# Nanobody variants against a Cdc6 C-terminal domain-containing protein

A leucine in a surface loop, just past a β-strand, marks this site on a Cdc6 C-terminal domain-containing protein from Thermococcaceae. The binder is a nanobody, numbered sequentially rather than by an antibody scheme. All structures and binding changes described here are computed predictions, not laboratory measurements.

Target sequence, possibly a single domain: MIEKIIQTLVDWGMVPHRQKTKAETIRTITNMLEAIKHEYDGKLPRWELKHFVQRFSRNSGFSERQIYRYINSLRALGFLDDYVELSTGKHYIVLSKRFGSRMLDLYRKYRAWLEE

Starting nanobody: EVQLVESGGRLVRTGGSLRLSCAASGYDKSHNYAGWFRQAPGKEREVVATISRSGGNTWYADSVKGRFTISRDNAKNTVYLQMNSLKPEDTAVYYCARLSGWILVFDPDASVRYWGQGTQVTVSS

Structure prediction before any mutation:
């Protein structure tokens, strides 16, 4: 369940948030990831990003600026990436496996250190 | 199967120019884009420029636009990177590659099938 992963990352301070809006931060990020996965088949066209941001700003009460900041945090963490089709220059925001790969790498390194 | 060999990397001064070459043997129709990638010490590898087989379609990373030019000579099966106005931050090992017609900005290796061995470019102040 992606919501539990997001809750953990927010609890660890990996996603900037105000304490009084923590629950709404978790809900909003979760809902954005679920929308990209299920409504956009993992691939949000960059030219639809403004409407996407406006939707989640309205639904959450966060400013559009804050919604963009959450999207950028998700890029930095490796939940999202930028896909470029080279023949057309078309740009998509896509779900990424990088977060999972980073966590697996860290797990392997920590286990090795513990077992030395 | 495709084998790639880069050449031309060396030490140059800031503001200088350098041309890299990538000679290929073999052909793979499904990986019809060529590209240059770079990796600076302690950093992840990043895409620099790509070019289609025909040469008619090019793409450049923002950090090199207007300074670097990718080109190819199909008769020699060779791809070039002309680097002008070089800066210290361009210091890296440069790799040529063959790839599909897409990239992921934060996972640039995802579309690459064949890599060259790399050539060192060092830009001094």
């Amino acid at each position: 369940m992606i919501e539990k992963i997001i809750q953990t990352l927010v609890d660890w301070g990996m996603v900037p948030h105000r304490q009084k809006t923590k629950a709404e931060t978790i809900r909003t990020i979760t809902n954005m990831l679920e929308a990209i996965k299920h409504e956009y088949d993992g691939k949000l066209p960059r030219w639809e990003l403004k409407h996407f941001v406006q939707r989640f700003s309205r639904n959450s009460g966060f400013s559009e600026r804050q919604i963009y900041r959450y999207i950028n945090s998700l890029r930095a963490l490796g939940f999202l990436d930028d896909y470029v089709e080279l023949s057309t220059g078309k740009h998509y925001i896509v779900l990424s496996k990088r977060f999972g790969s980073r966590m697996l790498d860290l797990y392997r390194k920590y286990r090795a250190w513990l077992e030395e | 199967e495709v084998q790639l060999v880069e050449s031309g990397g060396r030490l140059v001064r800031t503001g200088g120019s350098l041309r890299l070459s990538c000679a290929a043997s073999g052909y793979d129709k499904s990986h019809n884009y060529a590209g240059w990638f770079r990796q600076a010490p302690g950093k992840e590898r990043e895409v620099v420029a790509t070019i289609s087989r025909s040469g008619g379609n090019t793409w450049y990373a923002d950090s090199v636009k207007g300074r670097f030019t990718i080109s190819r000579d199909n008769a020699k099966n060779t791809v070039y990177l002309q680097m002008n106005s070089l800066k210290p931050e361009d210091t890296a090992v440069y790799y040529c590659a063959r790839l599909s017609g897409w990239i992921l900005v934060f996972d640039p290796d995802a579309s690459v099938r064949y890599w060259g061995q790399g050539t060192q470019v060092t830009v001094s102040s």

In the starting model, binder residues Y33 of CDR1 and T50 and W59 of CDR2 surround that leucine, target L86. CDR3 runs alongside target residues D81 to L86 and pairs with them through backbone hydrogen bonds. Each step edits the current lead, meaning the best design so far, and is judged against it.

## CDR3 along the target strand

Step 1 tests L104G in CDR3, where the leucine rests against target D81 and Y83. The substitution is predicted to reduce affinity sharply. The variant cannot be placed on the target with confidence. Glycine presumably both uncovers Y83 and loosens a backbone that must stay aligned with the strand.

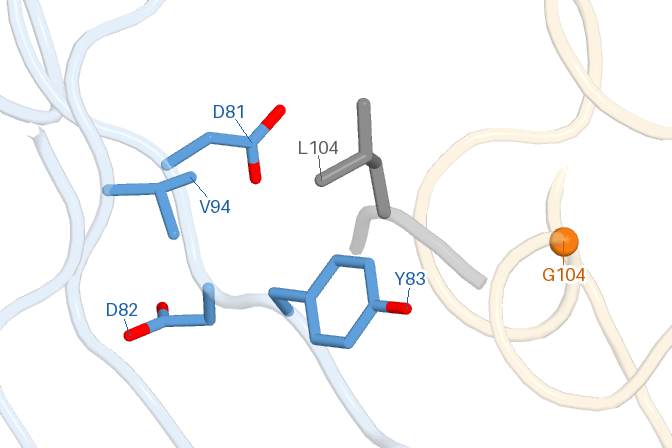
L104G overlaid on the earlier design's pose, with the old side chain in gray, the new residue in orange and target D81, D82, Y83 and V94 in blue. Here and below, any dashes link polar atoms that lie close in one sampled model; the text counts only contacts that most of the models share.

Step 2 makes I103A, at a CDR3 residue that pairs with the backbone of target V84 and packs against V84 and L86. In the model, the edit appears to compromise binding severely. No reliable pose emerges. Alanine could form the same backbone bond, so the missing hydrophobic bulk is the likely cause.

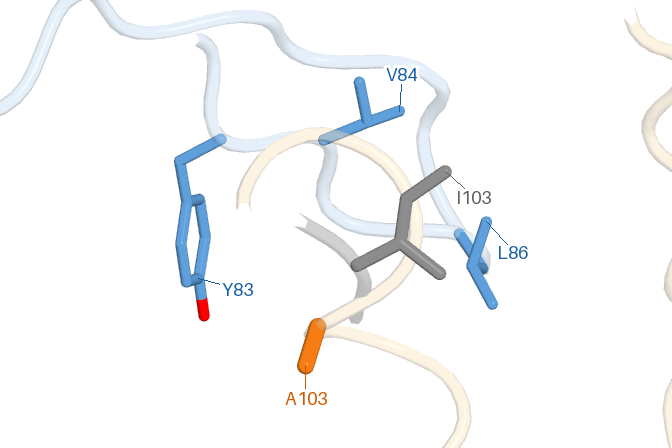
I103A overlaid on the earlier pose, beside target Y83, V84 and L86.

Step 3, L104K, replaces the leucine lying on target D81 and Y83 with lysine. The variant is expected to bind on par with the current lead and is not kept. Lysine retains the Y83 contact, probably through its aliphatic stem, but forms no salt bridge with D81.

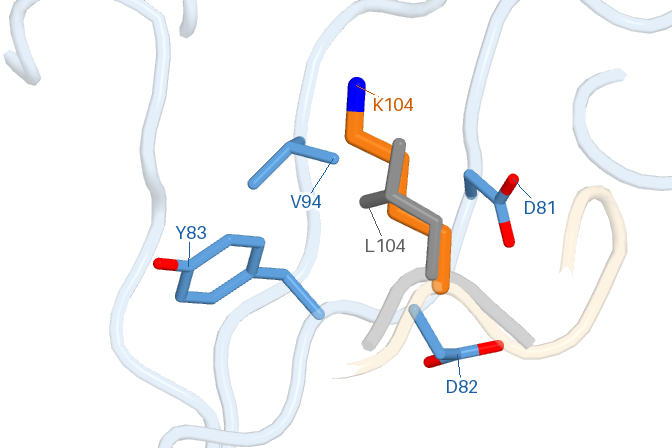
L104K with target D81, D82, Y83 and V94.

Step 4 exchanges the same leucine for its isomer, in L104I. The prediction is that this impairs binding. Isoleucine still touches target D81 and Y83, but the backbones of binder V105 and D107 lose their hydrogen bonds to D81. New salt bridges from binder E44 to target R98 and R102 do not compensate, nor does binder W59 reaching target V84. Branching at the β-carbon may shift the loop.

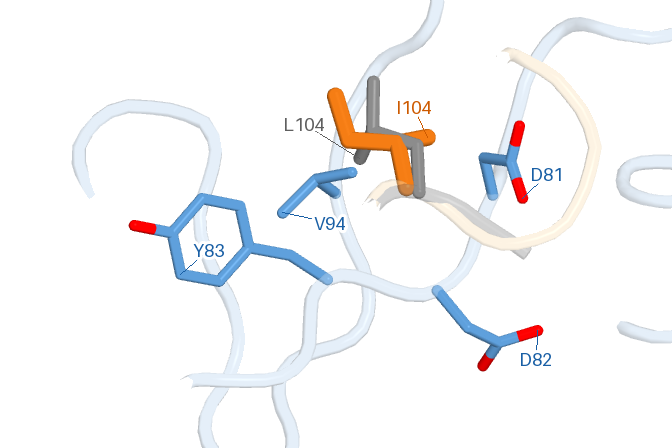
L104I with target D81, D82, Y83 and V94.

Step 5 combines N57M/L104K, changing a CDR2 asparagine that touches target S87 along with the leucine on D81 and Y83. The binder bearing both underperforms the current lead in predicted binding. Its placement is uncertain, so contacts offer no explanation. Because L104K alone is neutral, the cost probably comes from the methionine or from the combination.

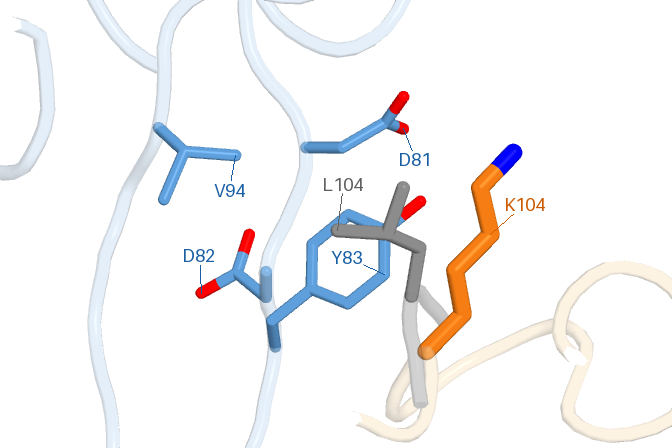
The L104K edit of this pair, with target D81, D82, Y83 and V94.

Step 6, L104F, puts an aromatic ring where leucine meets target D81 and Y83. The substitution greatly reduces computed affinity. No dependable pose results, and the ring may simply be too bulky. Taken together, the variants suggest that position 104 needs an aliphatic chain that reaches Y83 without branching at the β-carbon.

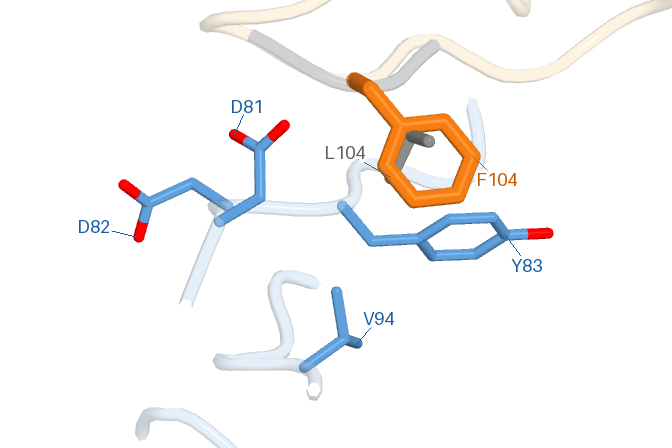
L104F with target D81, D82, Y83 and V94.

## Around target L86 and Y83

Step 7 introduces Y33F, removing the hydroxyl from a CDR1 ring that lies against target L86. The edit appears neutral in the model and is set aside. Phenylalanine contacts both L86 and S87, suggesting that the ring supplies most of what this position contributes.

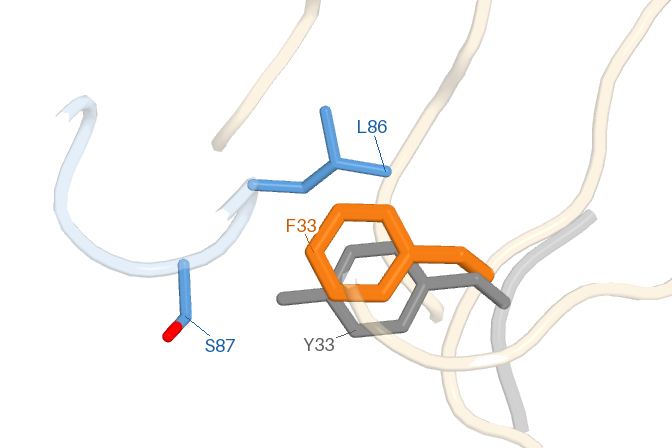
Y33F beside target L86 and S87.

Step 8 makes T50I at a CDR2 threonine that also borders target L86. The variant's predicted binding matches that of the current lead, so threonine stays. Isoleucine touches the same leucine, and its greater hydrophobicity apparently adds little.

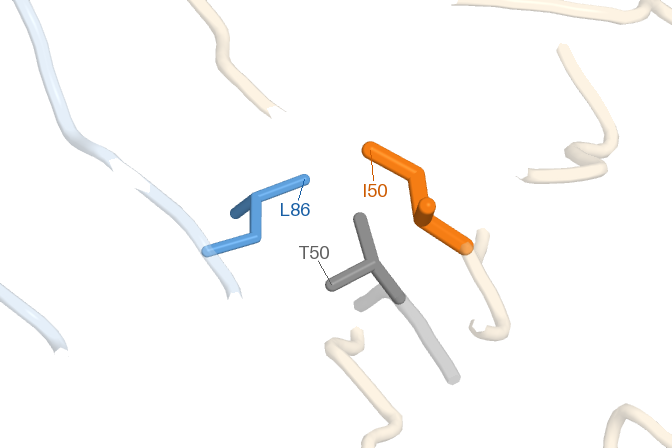
T50I beside target L86.

Step 9, W102P, replaces the CDR3 tryptophan that leans on target Y83. This is predicted to impair binding severely. The model finds no convincing arrangement of the complex. Proline removes a broad aromatic surface and constrains the backbone between binder G101 and I103, both hydrogen-bonded to the target, so either effect could be responsible.

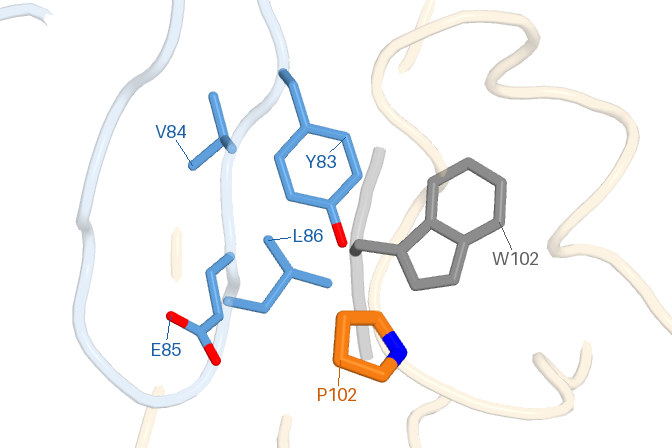
W102P overlaid on the earlier pose, with target Y83, V84, E85 and L86.

## The charged patch around target D81

Step 10 tests F106R in CDR3. The phenylalanine lies against target R75, D81 and R98, and its backbone hydrogen-bonds to D81 and R98. The binder bearing F106R outperforms the current lead in predicted binding and replaces it. Arginine preserves those contacts and adds salt bridges to target D81 and D82. Pairing with the aspartates plausibly outweighs repulsion from the nearby positive charge of R75.

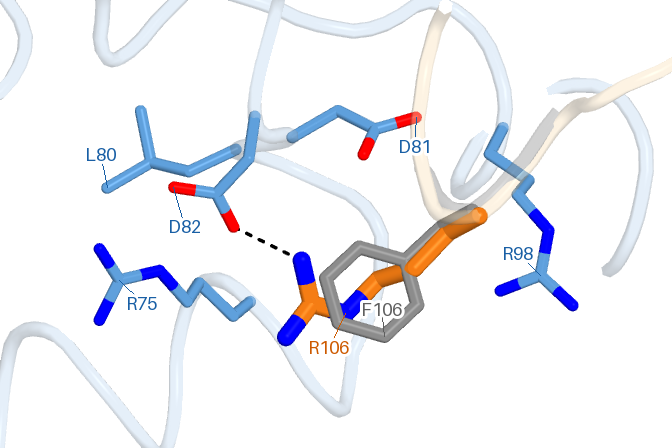
F106R among target R75, L80, D81, D82 and R98.

## CDR2 at target S87

Step 11 makes N57L. In the current lead, which now carries R106, this asparagine hydrogen-bonds to the backbone of target S87. The substitution is predicted to reduce affinity. Leucine rests against S87 but cannot make the bond, and may leave a polar backbone group poorly satisfied.

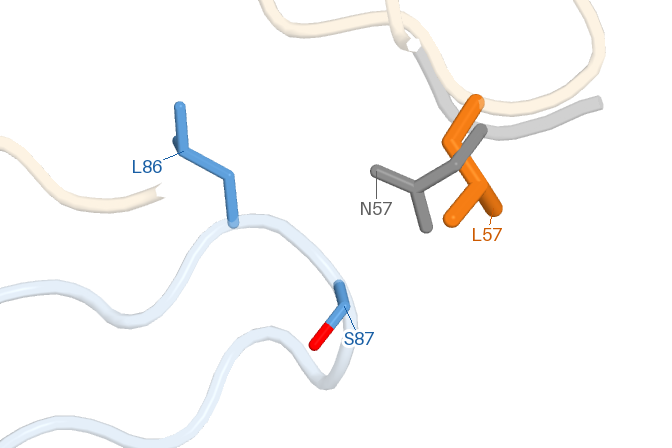
N57L beside target L86 and S87.

Step 12, N57Y, swaps the same hydrogen-bonding asparagine for tyrosine. By the computation, the edit appears neutral, and asparagine is retained. Tyrosine also touches target S87 without the bond, so losing that bond cannot alone explain the leucine result. The broader, partly polar ring may compensate where an aliphatic chain does not.

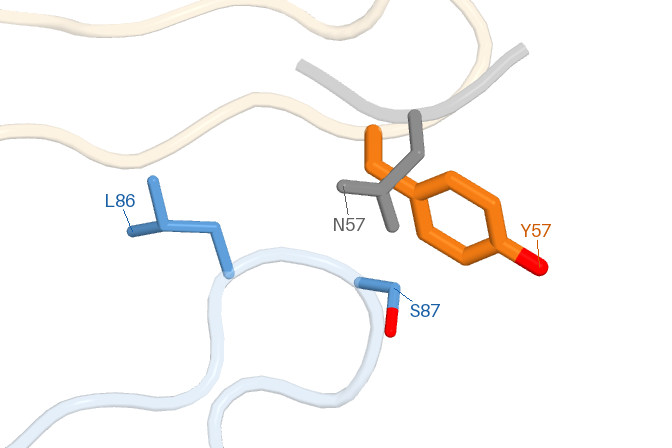
N57Y beside target L86 and S87.

## CDR3 at target D82

Step 13 introduces V105I, at a valine that packs against target D82 and pairs with its backbone. The variant is expected to bind more strongly and becomes the current lead. Isoleucine keeps both interactions, and a backbone hydrogen bond to target D81, seen in the starting design, returns. Meanwhile binder R106 loses its salt bridge to D81. The larger side chain may seat this stretch more snugly on the strand.

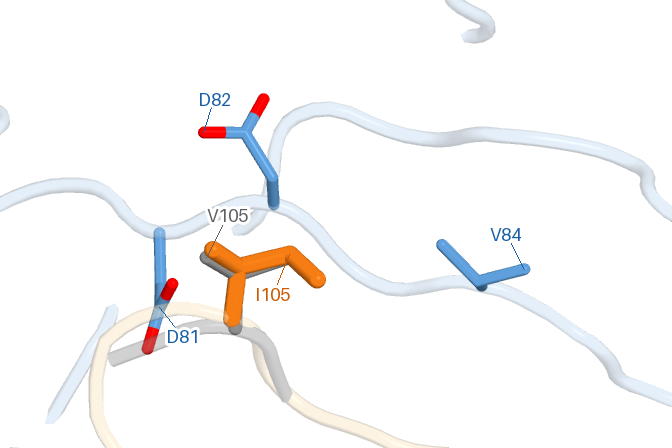
V105I with target D81, D82 and V84.

## The base of CDR3 and neighbouring CDR1

Step 14, L99A, shortens a CDR3 leucine that only grazes target L86. The edit strongly impairs modelled binding. Alanine has no persistent target contact, although binder R106 regains its salt bridge to D81. So slight a lost contact hardly explains the result, and the leucine may instead support the shape of CDR3 from within the nanobody.

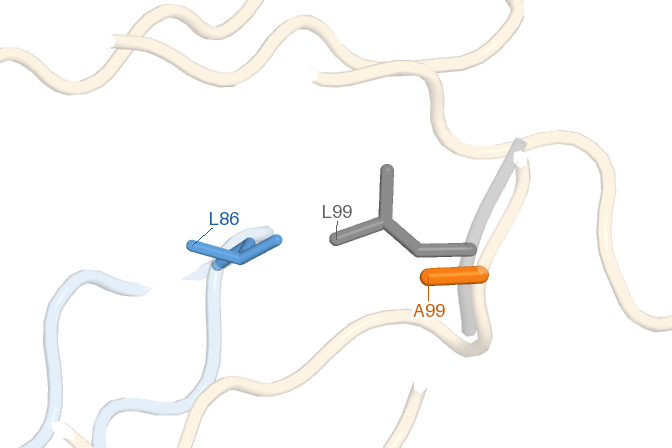
L99A near target L86.

Step 15 tests L99I at the same leucine on the fringe of target L86. The binder bearing it surpasses the current lead in predicted binding, and the edit is carried forward. Isoleucine likewise only brushes L86, and binder N57 stops packing against target S87, so the contacts do not explain the gain. A better internal fit of a bulky aliphatic side chain would agree with both results at position 99.

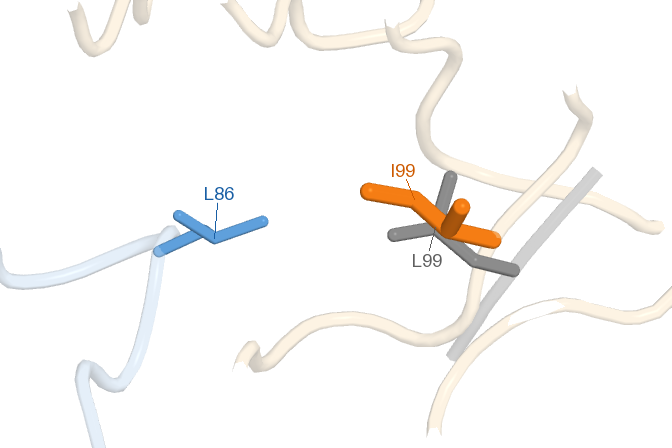
L99I near target L86.

Step 16 combines H31I/S100R. The CDR1 histidine has no lasting target contact, and the CDR3 serine scarcely reaches target L86. Together the substitutions are predicted to enhance affinity, and both are kept. Neither new side chain engages the target more than its predecessor, but binder N57 gains hydrogen bonds to the backbone of L86 and S87. An indirect adjustment of the loops is plausible, though neither edit can be credited separately.

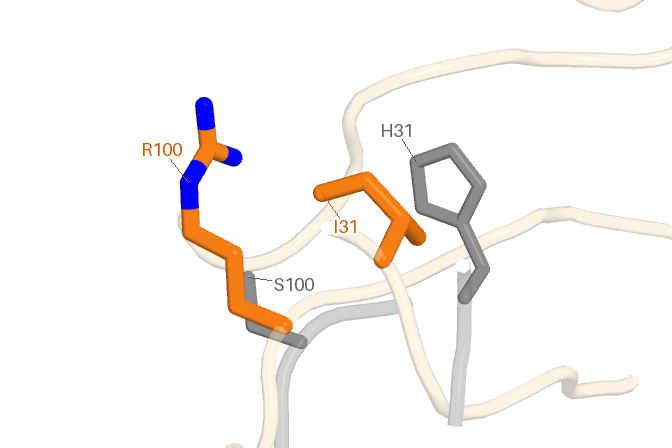
H31I/S100R, with no target residue close enough to be drawn.

## The interface as a whole

The best design overall carries H31I/L99I/S100R/V105I/F106R. Its predicted binding is far better than that of the starting nanobody, and its interface is modelled with confidence.

Final sequence: EVQLVESGGRLVRTGGSLRLSCAASGYDKSINYAGWFRQAPGKEREVVATISRSGGNTWYADSVKGRFTISRDNAKNTVYLQMNSLKPEDTAVYYCARIRGWILIRDPDASVRYWGQGTQVTVSS

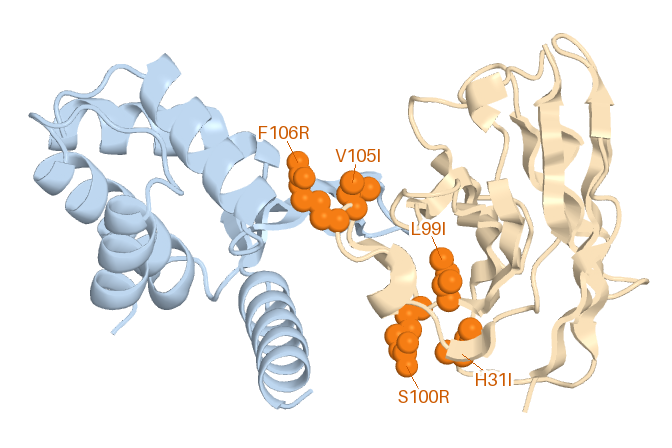
The final complex, with the target in pale blue, the binder in pale orange and side chains that differ from the start as orange spheres.

The predictions favor a binder whose CDR3 backbone pairs with target L86, V84 and D82 through positions 101, 103 and 105, and hydrogen-bonds to target D81 through positions 105 to 107. Along this stretch they favor keeping tryptophan at 102 and leucine or lysine at 104 against target Y83, with isoleucine at 103 and 105 and arginine at 106 beside the aspartates.

Around target L86, binder position 33 accepts tyrosine or phenylalanine and position 50 threonine or isoleucine, while W59 makes contact but is untested. Asparagine or tyrosine suits position 57, next to target S87. Behind the contact surface, isoleucine is preferred at 99, and I31 and R100 are supported only as a pair.

The predictions disfavor very small residues at 99, 103 or 104, proline at 102, isoleucine or phenylalanine at 104, and leucine, or possibly methionine, at 57.